# Side-chain swaps in a minibinder against a topoisomerase zinc finger protein

The target, a bacterial DNA topoisomerase type IA zinc finger domain-containing protein: MKRKSNRGKVWNPRGTSGQVRCHCGCPAVLRSAEGICRTYRPGAKVYVCSGYPACDSFVMAHPGTLEPMGTLAPPGLRRLRYEAHQQFDQLHKSGLMTRREAYQWLSYTTQAPMSHAHIGHLGEYYCRVVIRESRKLLAQRTGAA

The starting minibinder, 63 residues long: MSKRERERELSELEDRIERIHEEIDGEILSDPSLSQAEKDRQVRSLDRLLEQIEQIIEALKAA

Backbone model:
Amino acid sequence: MKRKSNRGKVWNPRGTSGQVRCHCGCPAVLRSAEGICRTYRPGAKVYVCSGYPACDSFVMAHPGTLEPMGTLAPPGLRRLRYEAHQQFDQLHKSGLMTRREAYQWLSYTTQAPMSHAHIGHLGEYYCRVVIRESRKLLAQRTGAA
Amino acid sequence: MSKRERERELSELEDRIERIHEEIDGEILSDPSLSQAEKDRQVRSLDRLLEQIEQIIEALKAA
């Protein structure tokens, strides 16, 4: 069986120059989440497109390292990430597998190392893959639904 | 509550859920300095909050 090519669809948490950029080509600006996210923890930082608010794309930064948690996401991708989280959570909430097994499944499914295997790193393609494949697993467990 | 108000409140609650997932994934589970037991305890607390918010969302959708 031939390996699936994944290089063009795998998230890249950091660009080649170390500069974080939006999909629109503008540089990202690291700043407080205040005024960008509706809810956030005190002190939270985000990378937001320098073209905000016309380009409403952002991603949270890791609190300690300030590395981006993924690529900047416009509203549509943020919706997909939400939906992917909802489906992914059912894998361990339903008892189908443990949380650890679910993250291992996510790592293999999205072709990301365990250290980066979480939904916040996913682009549109892998969010849709996670939604589809987790639904398949859940349907197989129930045998009908 | 009006349909438009309900939709706005649902969107805000879904945003809160997403922020909690980012805390779990980006701060807790990805932190190599935390033992598995520490990760489990912190995640369990946030899972309870997620459940509470999900119940509110279900109630709003049923209204």

The target's site combines helical residues (R78, R79, R81, Y82, H85, Q86, D89, R99, Y103) with M60 on a strand and loop residues such as R38, T39, R41, M69 and M114. It is rich in arginine, with aromatic rings and methionines offering nonpolar surface. The binder meets it mainly through helix 1, helped by the following loop and helix 2.

All structures and binding effects here come from a prediction model, not from experiments. Each round makes swaps in the template, the best design so far.

## Round 1: E22L

E22L, in helix 1, makes the design much less likely to bind, by the model. The glutamate lies against the target's M60 and M69, and leucine might seem a natural partner for methionines, yet the variant cannot be placed reliably. Charge or polarity may matter more here than those neighbours suggest.

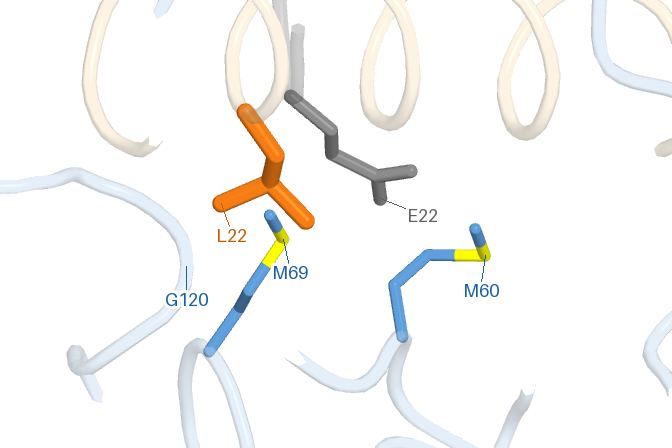
E22L, with the old side chain gray, the new one orange and the target's M60, M69 and G120 blue. Dashes in these pictures mark polar contacts in a single prediction; the description keeps to bonds found in a majority of the models.

## Round 2: R16E, E18F, H21F

With R16E, E18F and H21F, predicted binding becomes far less likely. In the template, R16 touches the target's T39, while E18 and H21 hydrogen bond to its H85 and D89, respectively. The variant has no dependable placement, and the three effects cannot be separated.

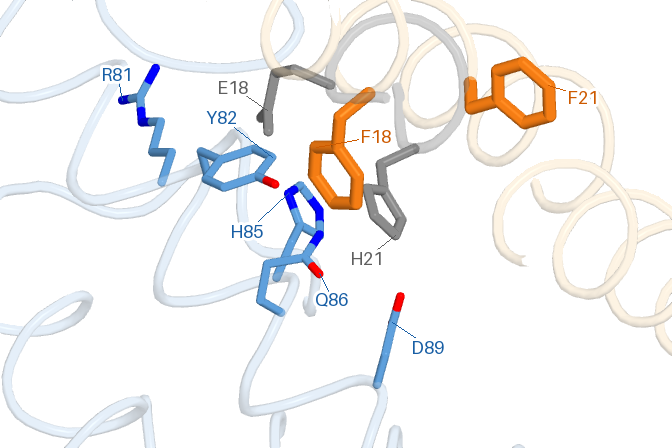
E18F and H21F laid onto the template's pose, beside target residues R81, Y82, H85 and D89.

## Round 3: R19D, L29Y

The model finds a design with R19D and L29Y much less likely to bind. Beforehand, R19 rests on the target's T39, and L29, in the binder's loop, on its Y103. Afterwards the complex is uncertain, so either the reversed charge or the bulkier loop residue could be responsible.

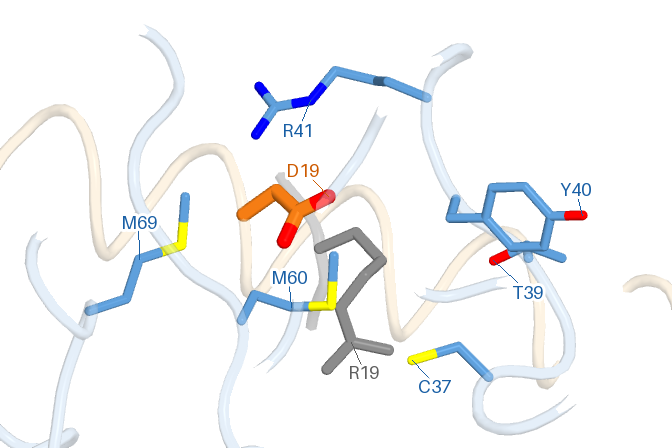
R19D among target residues C37, T39, R41, M60 and M69.

## Round 4: R16E, R19D

Pairing R16E with R19D sharply lowers the modelled likelihood of binding. Both arginines originally touch the target's T39. Now the binder shifts: E16 hydrogen bonds to target T39 and the backbone of Y40 and R41, while D19 meets target M60 and M69. Binder residues E22, D25 and G26 lose contacts, which may outweigh the new bonds.

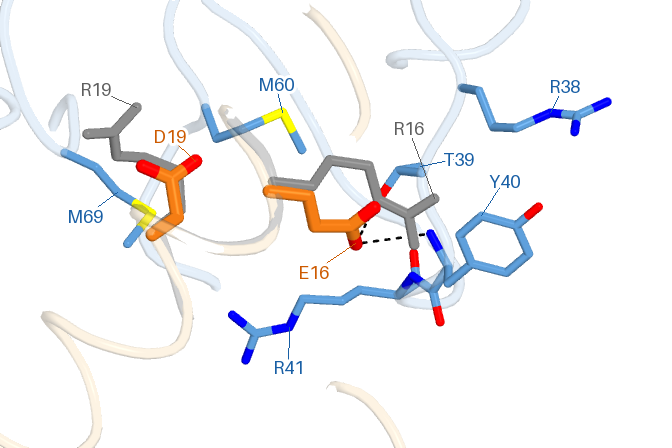
R16E and R19D near target residues T39, Y40, R41 and M60, with the old binder laid onto the new pose.

## Round 5: E14D, R16K

E14D and R16K leave the design far less likely to bind in the prediction. The template's E14 forms a salt bridge with target R79 and leans on target Y82, while R16 touches target T39. No trustworthy arrangement emerges for the variant. Both charges are preserved, so reach or shape may be the problem.

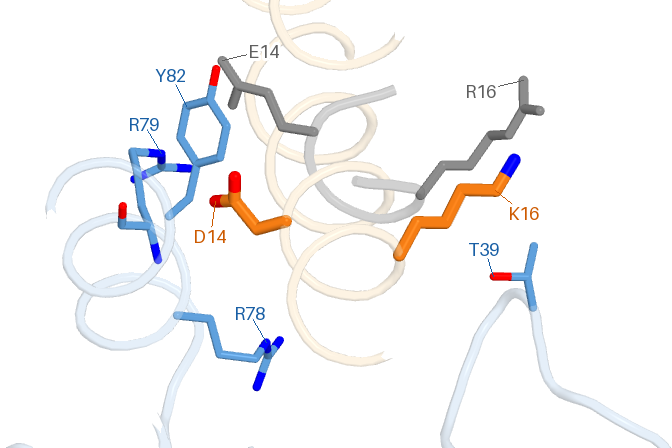
E14D and R16K with target residues T39, R78, R79 and Y82.

## Round 6: D25E, G26K, E27D

After D25E, G26K and E27D, at the end of helix 1, the model rates binding much less likely. In the template, D25 hydrogen bonds to target H85 and Y103, the G26 backbone bonds to target H62, and E27 pairs with target R41. The variant's position is unresolved, perhaps because this stretch needs its original side-chain lengths.

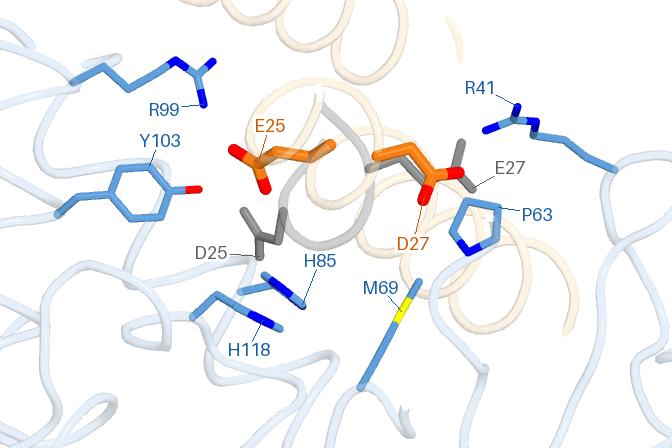
D25E and E27D laid onto the template's pose, near target residues R41, P63, H85 and Y103.

## Round 7: E18F, E23R, S30F

E18F, E23R and S30F make the design more likely to bind, by the model. F18 trades a hydrogen bond for packing against the target's R81, Y82 and H85. In the binder's loop, where serine only grazes target H62, F30 reaches target Y103 and M114. R23 replaces a salt bridge to target R41 with a close like charge, a cost the added nonpolar contact plausibly offsets. No swap is isolated, and all three enter the template.

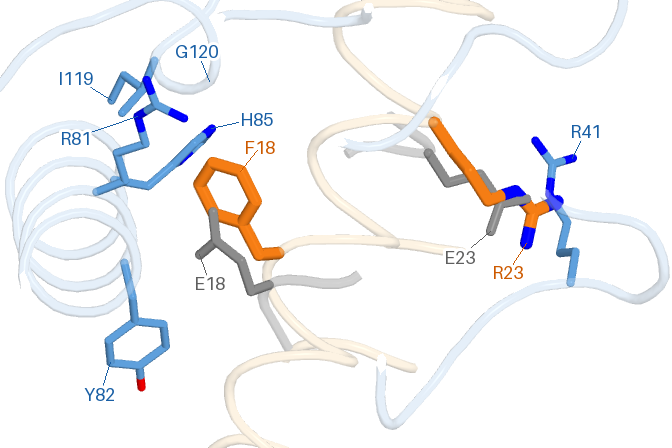
E18F and E23R with target residues R41, R81, Y82 and H85.

## Round 8: E14L

Binding is predicted to be far less likely with E14L. In this template, E14 lies against the target's Y82; with leucine, the binder finds no convincing position. A polar tip probably suits this spot near the target's arginines better.

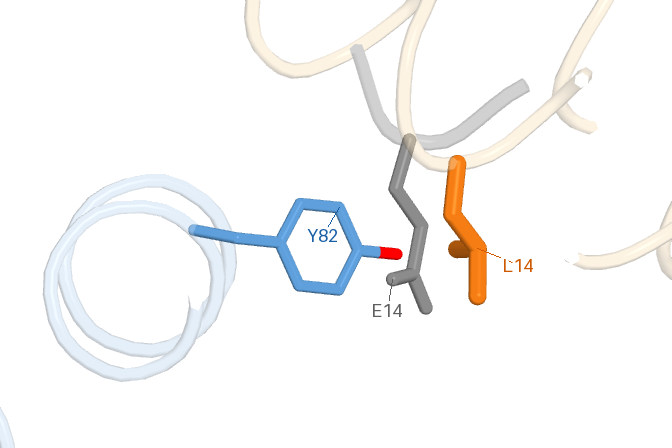
E14L beside the target's Y82.

## Round 9: D15S, F30R

D15S with F30R greatly reduces the computed chance of binding. D15 only brushes the target's R38 and T39, whereas F30 sits against its Y103 and M114. Losing that ring is the more obvious suspect, but the variant's contacts are uncertain and D15S may contribute.

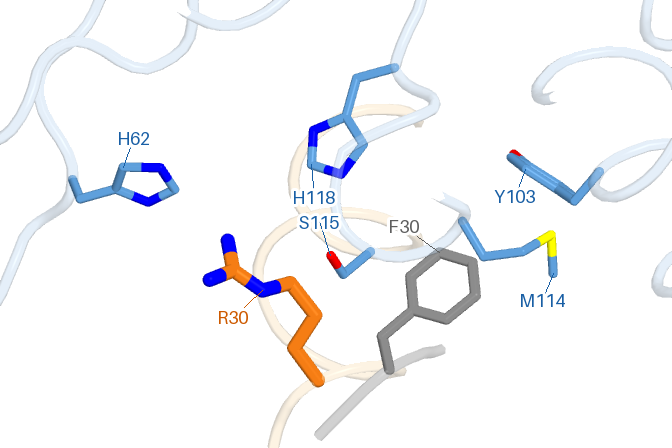
F30R laid onto the template's pose, near target residues H62, Y103 and M114.

## Round 10: E54Y

E54Y, in helix 2, gives a design the model considers much less likely to bind. The glutamate sits near the target's like-charged D89 but forms a salt bridge with its K93. Tyrosine removes the charge and adds bulk; without a reliable complex, it is unclear which matters.

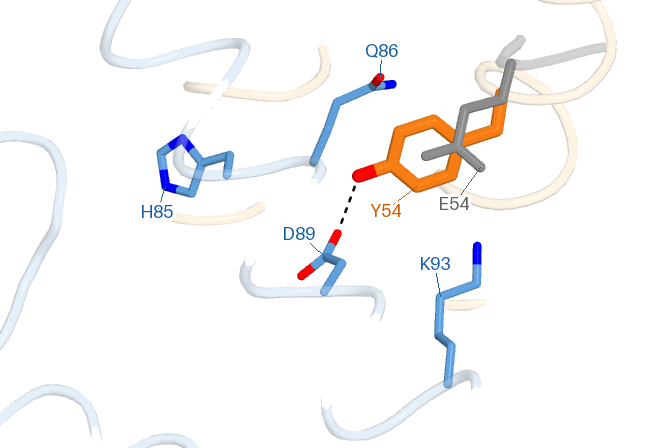
E54Y with target residues H85, Q86, D89 and K93.

## Round 11: E22D, F30A

With E22D and F30A, the predicted likelihood of binding drops steeply. Both shorten a contacting side chain: E22 meets the target's M60 and M69, and F30 its Y103 and M114. The model cannot settle the variant in place, possibly because one or both residues now fall short.

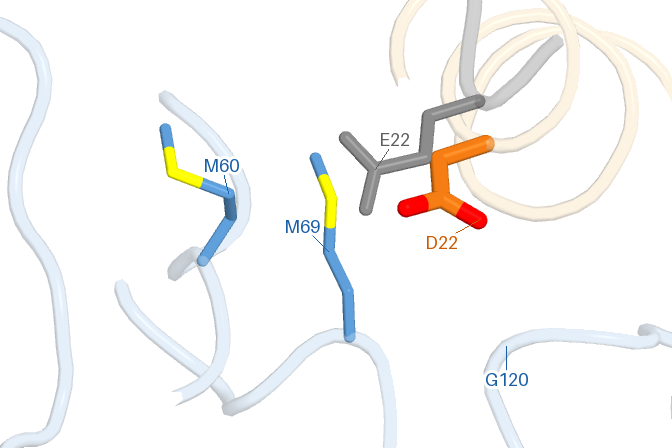
E22D beside target residues M60, M69 and G120.

## Round 12: R19Q

R19Q makes binding far less likely, according to the model. Glutamine keeps arginine's contact with the target's M60, though the binder's D25 loses a backbone hydrogen bond with target H118. These small changes do not explain so large an effect.

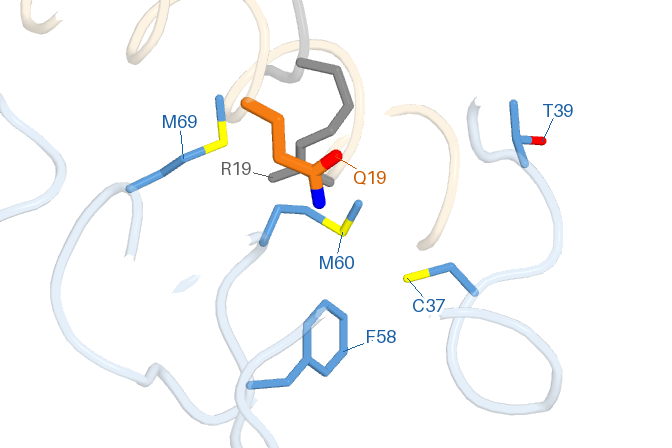
R19Q among target residues C37, T39, F58 and M60.

## Round 13: H21F

The model judges the H21F design more likely to bind. Phenylalanine gives up histidine's hydrogen bond to the target's D89, stays against its H85 and adds its Q86, while the binder's F18 slips off H85. A nonpolar ring apparently serves better here than the bond. H21F joins E18F in the template, although both belong to the unfavorable set in round 2: a combination's result need not hold for each member.

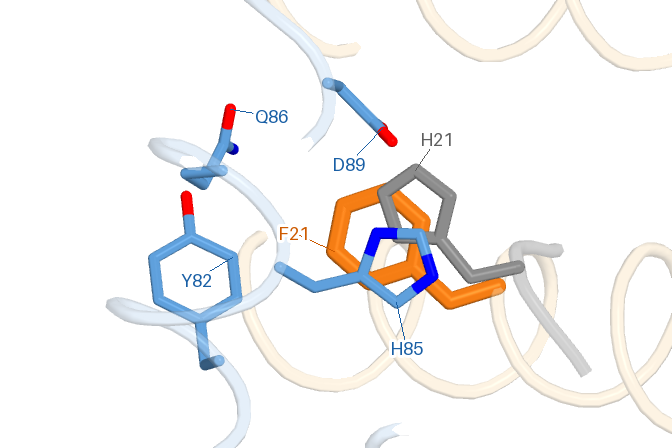
H21F with target residues Y82, H85, Q86 and D89.

## Round 14: I17Y, E54Y

Together, I17Y and E54Y are predicted to make binding much less likely. Y17 keeps isoleucine's contact with target Y82, adds H85 and Q86, and hydrogen bonds to D89. Y54 exchanges the salt bridge with target K93 for a hydrogen bond to Q86. However, the binder's F30 leaves target Y103 and M114, so local gains may come at the loop's expense.

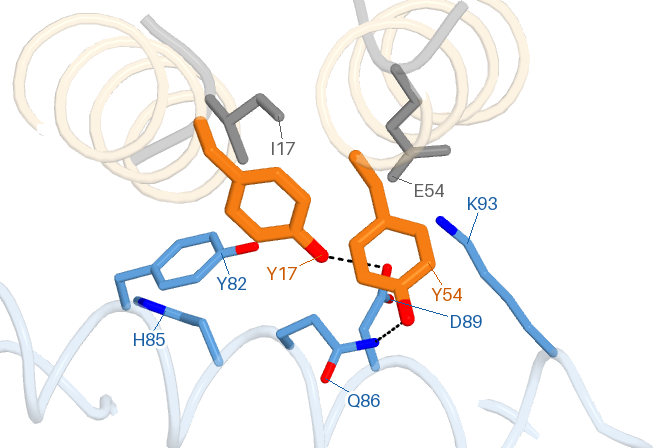
I17Y and E54Y near target residues Y82, Q86, D89 and K93.

## Round 15: E14Q, R16E

E14Q and R16E raise the modelled likelihood of binding. Q14 loses the salt bridge to target R79 but stays on Y82, and E16 still touches target T39. Elsewhere, the binder's E9 and D15 gain salt bridges to target R38 and R78, respectively, F18 moves from target Y82 to H85, and E54 loses target K93. A more negative helix may suit this basic site, though neither swap can be credited alone. Both carry forward.

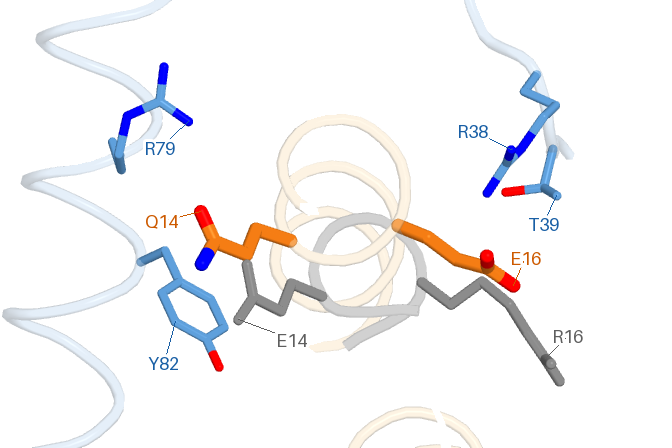
E14Q and R16E with target residues R38, T39, R79 and Y82.

## Round 16: R19D

R19D alone leaves the design far less likely to bind, by the model. Here R19 lies against the target's C37 and M60 and hydrogen bonds to its T39. Aspartate keeps M60 and gains a salt bridge with target R41, but loses C37 and T39, while the binder's E22 parts from M60. As with glutamine, arginine's reach and hydrogen bonding seem hard to replace.

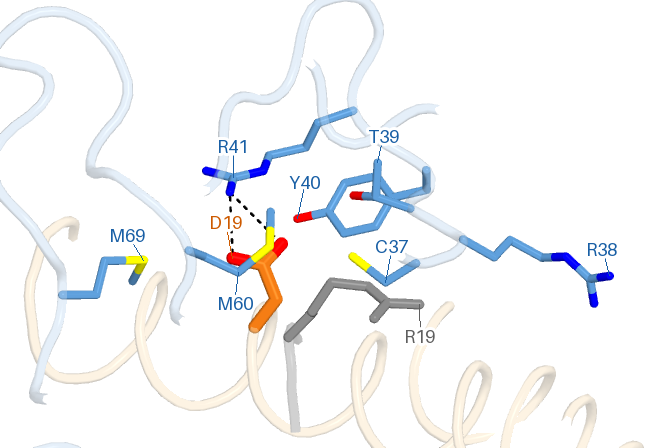
R19D beside target residues C37, T39, R41 and M60.

## The resulting design

The best design comes from round 15 and carries E14Q, R16E, E18F, H21F, E23R and S30F. The model is confident of its interface and finds it far more likely to bind than the starting design.

Its sequence: MSKRERERELSELQDEIFRIFERIDGEILFDPSLSQAEKDRQVRSLDRLLEQIEQIIEALKAA

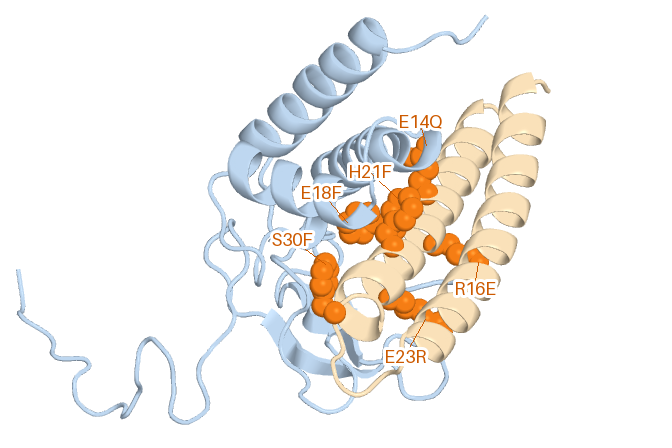
The whole complex, with the target pale blue, the binder pale orange and side chains that differ from the start as orange spheres.

## What this target wants from a binder

The predictions favor phenylalanine at binder positions 18 and 21, around the target's H85, and at 30, against its Y103 and M114. Only F21 is tested alone. They also favor keeping the binder's long, charged R19 and E22 beside target M60, and a long polar residue, glutamate or glutamine, at 14.

Acidic binder residues complete the modelled interface. E9, D15 and E27 pair with the target's R38, R78 and R41, while D25 hydrogen bonds to its H85 and Y103, and E54 to its Y82 and Q86.

The predictions argue against leucine at 14 or 22, aspartate or glutamine at 19, and tyrosine at 54. Shortening E14 or E22, replacing F30 and altering positions 25 to 27 also look unfavorable, though only combined swaps test them. New contacts tend not to help when they displace those that E22 or F30 already makes.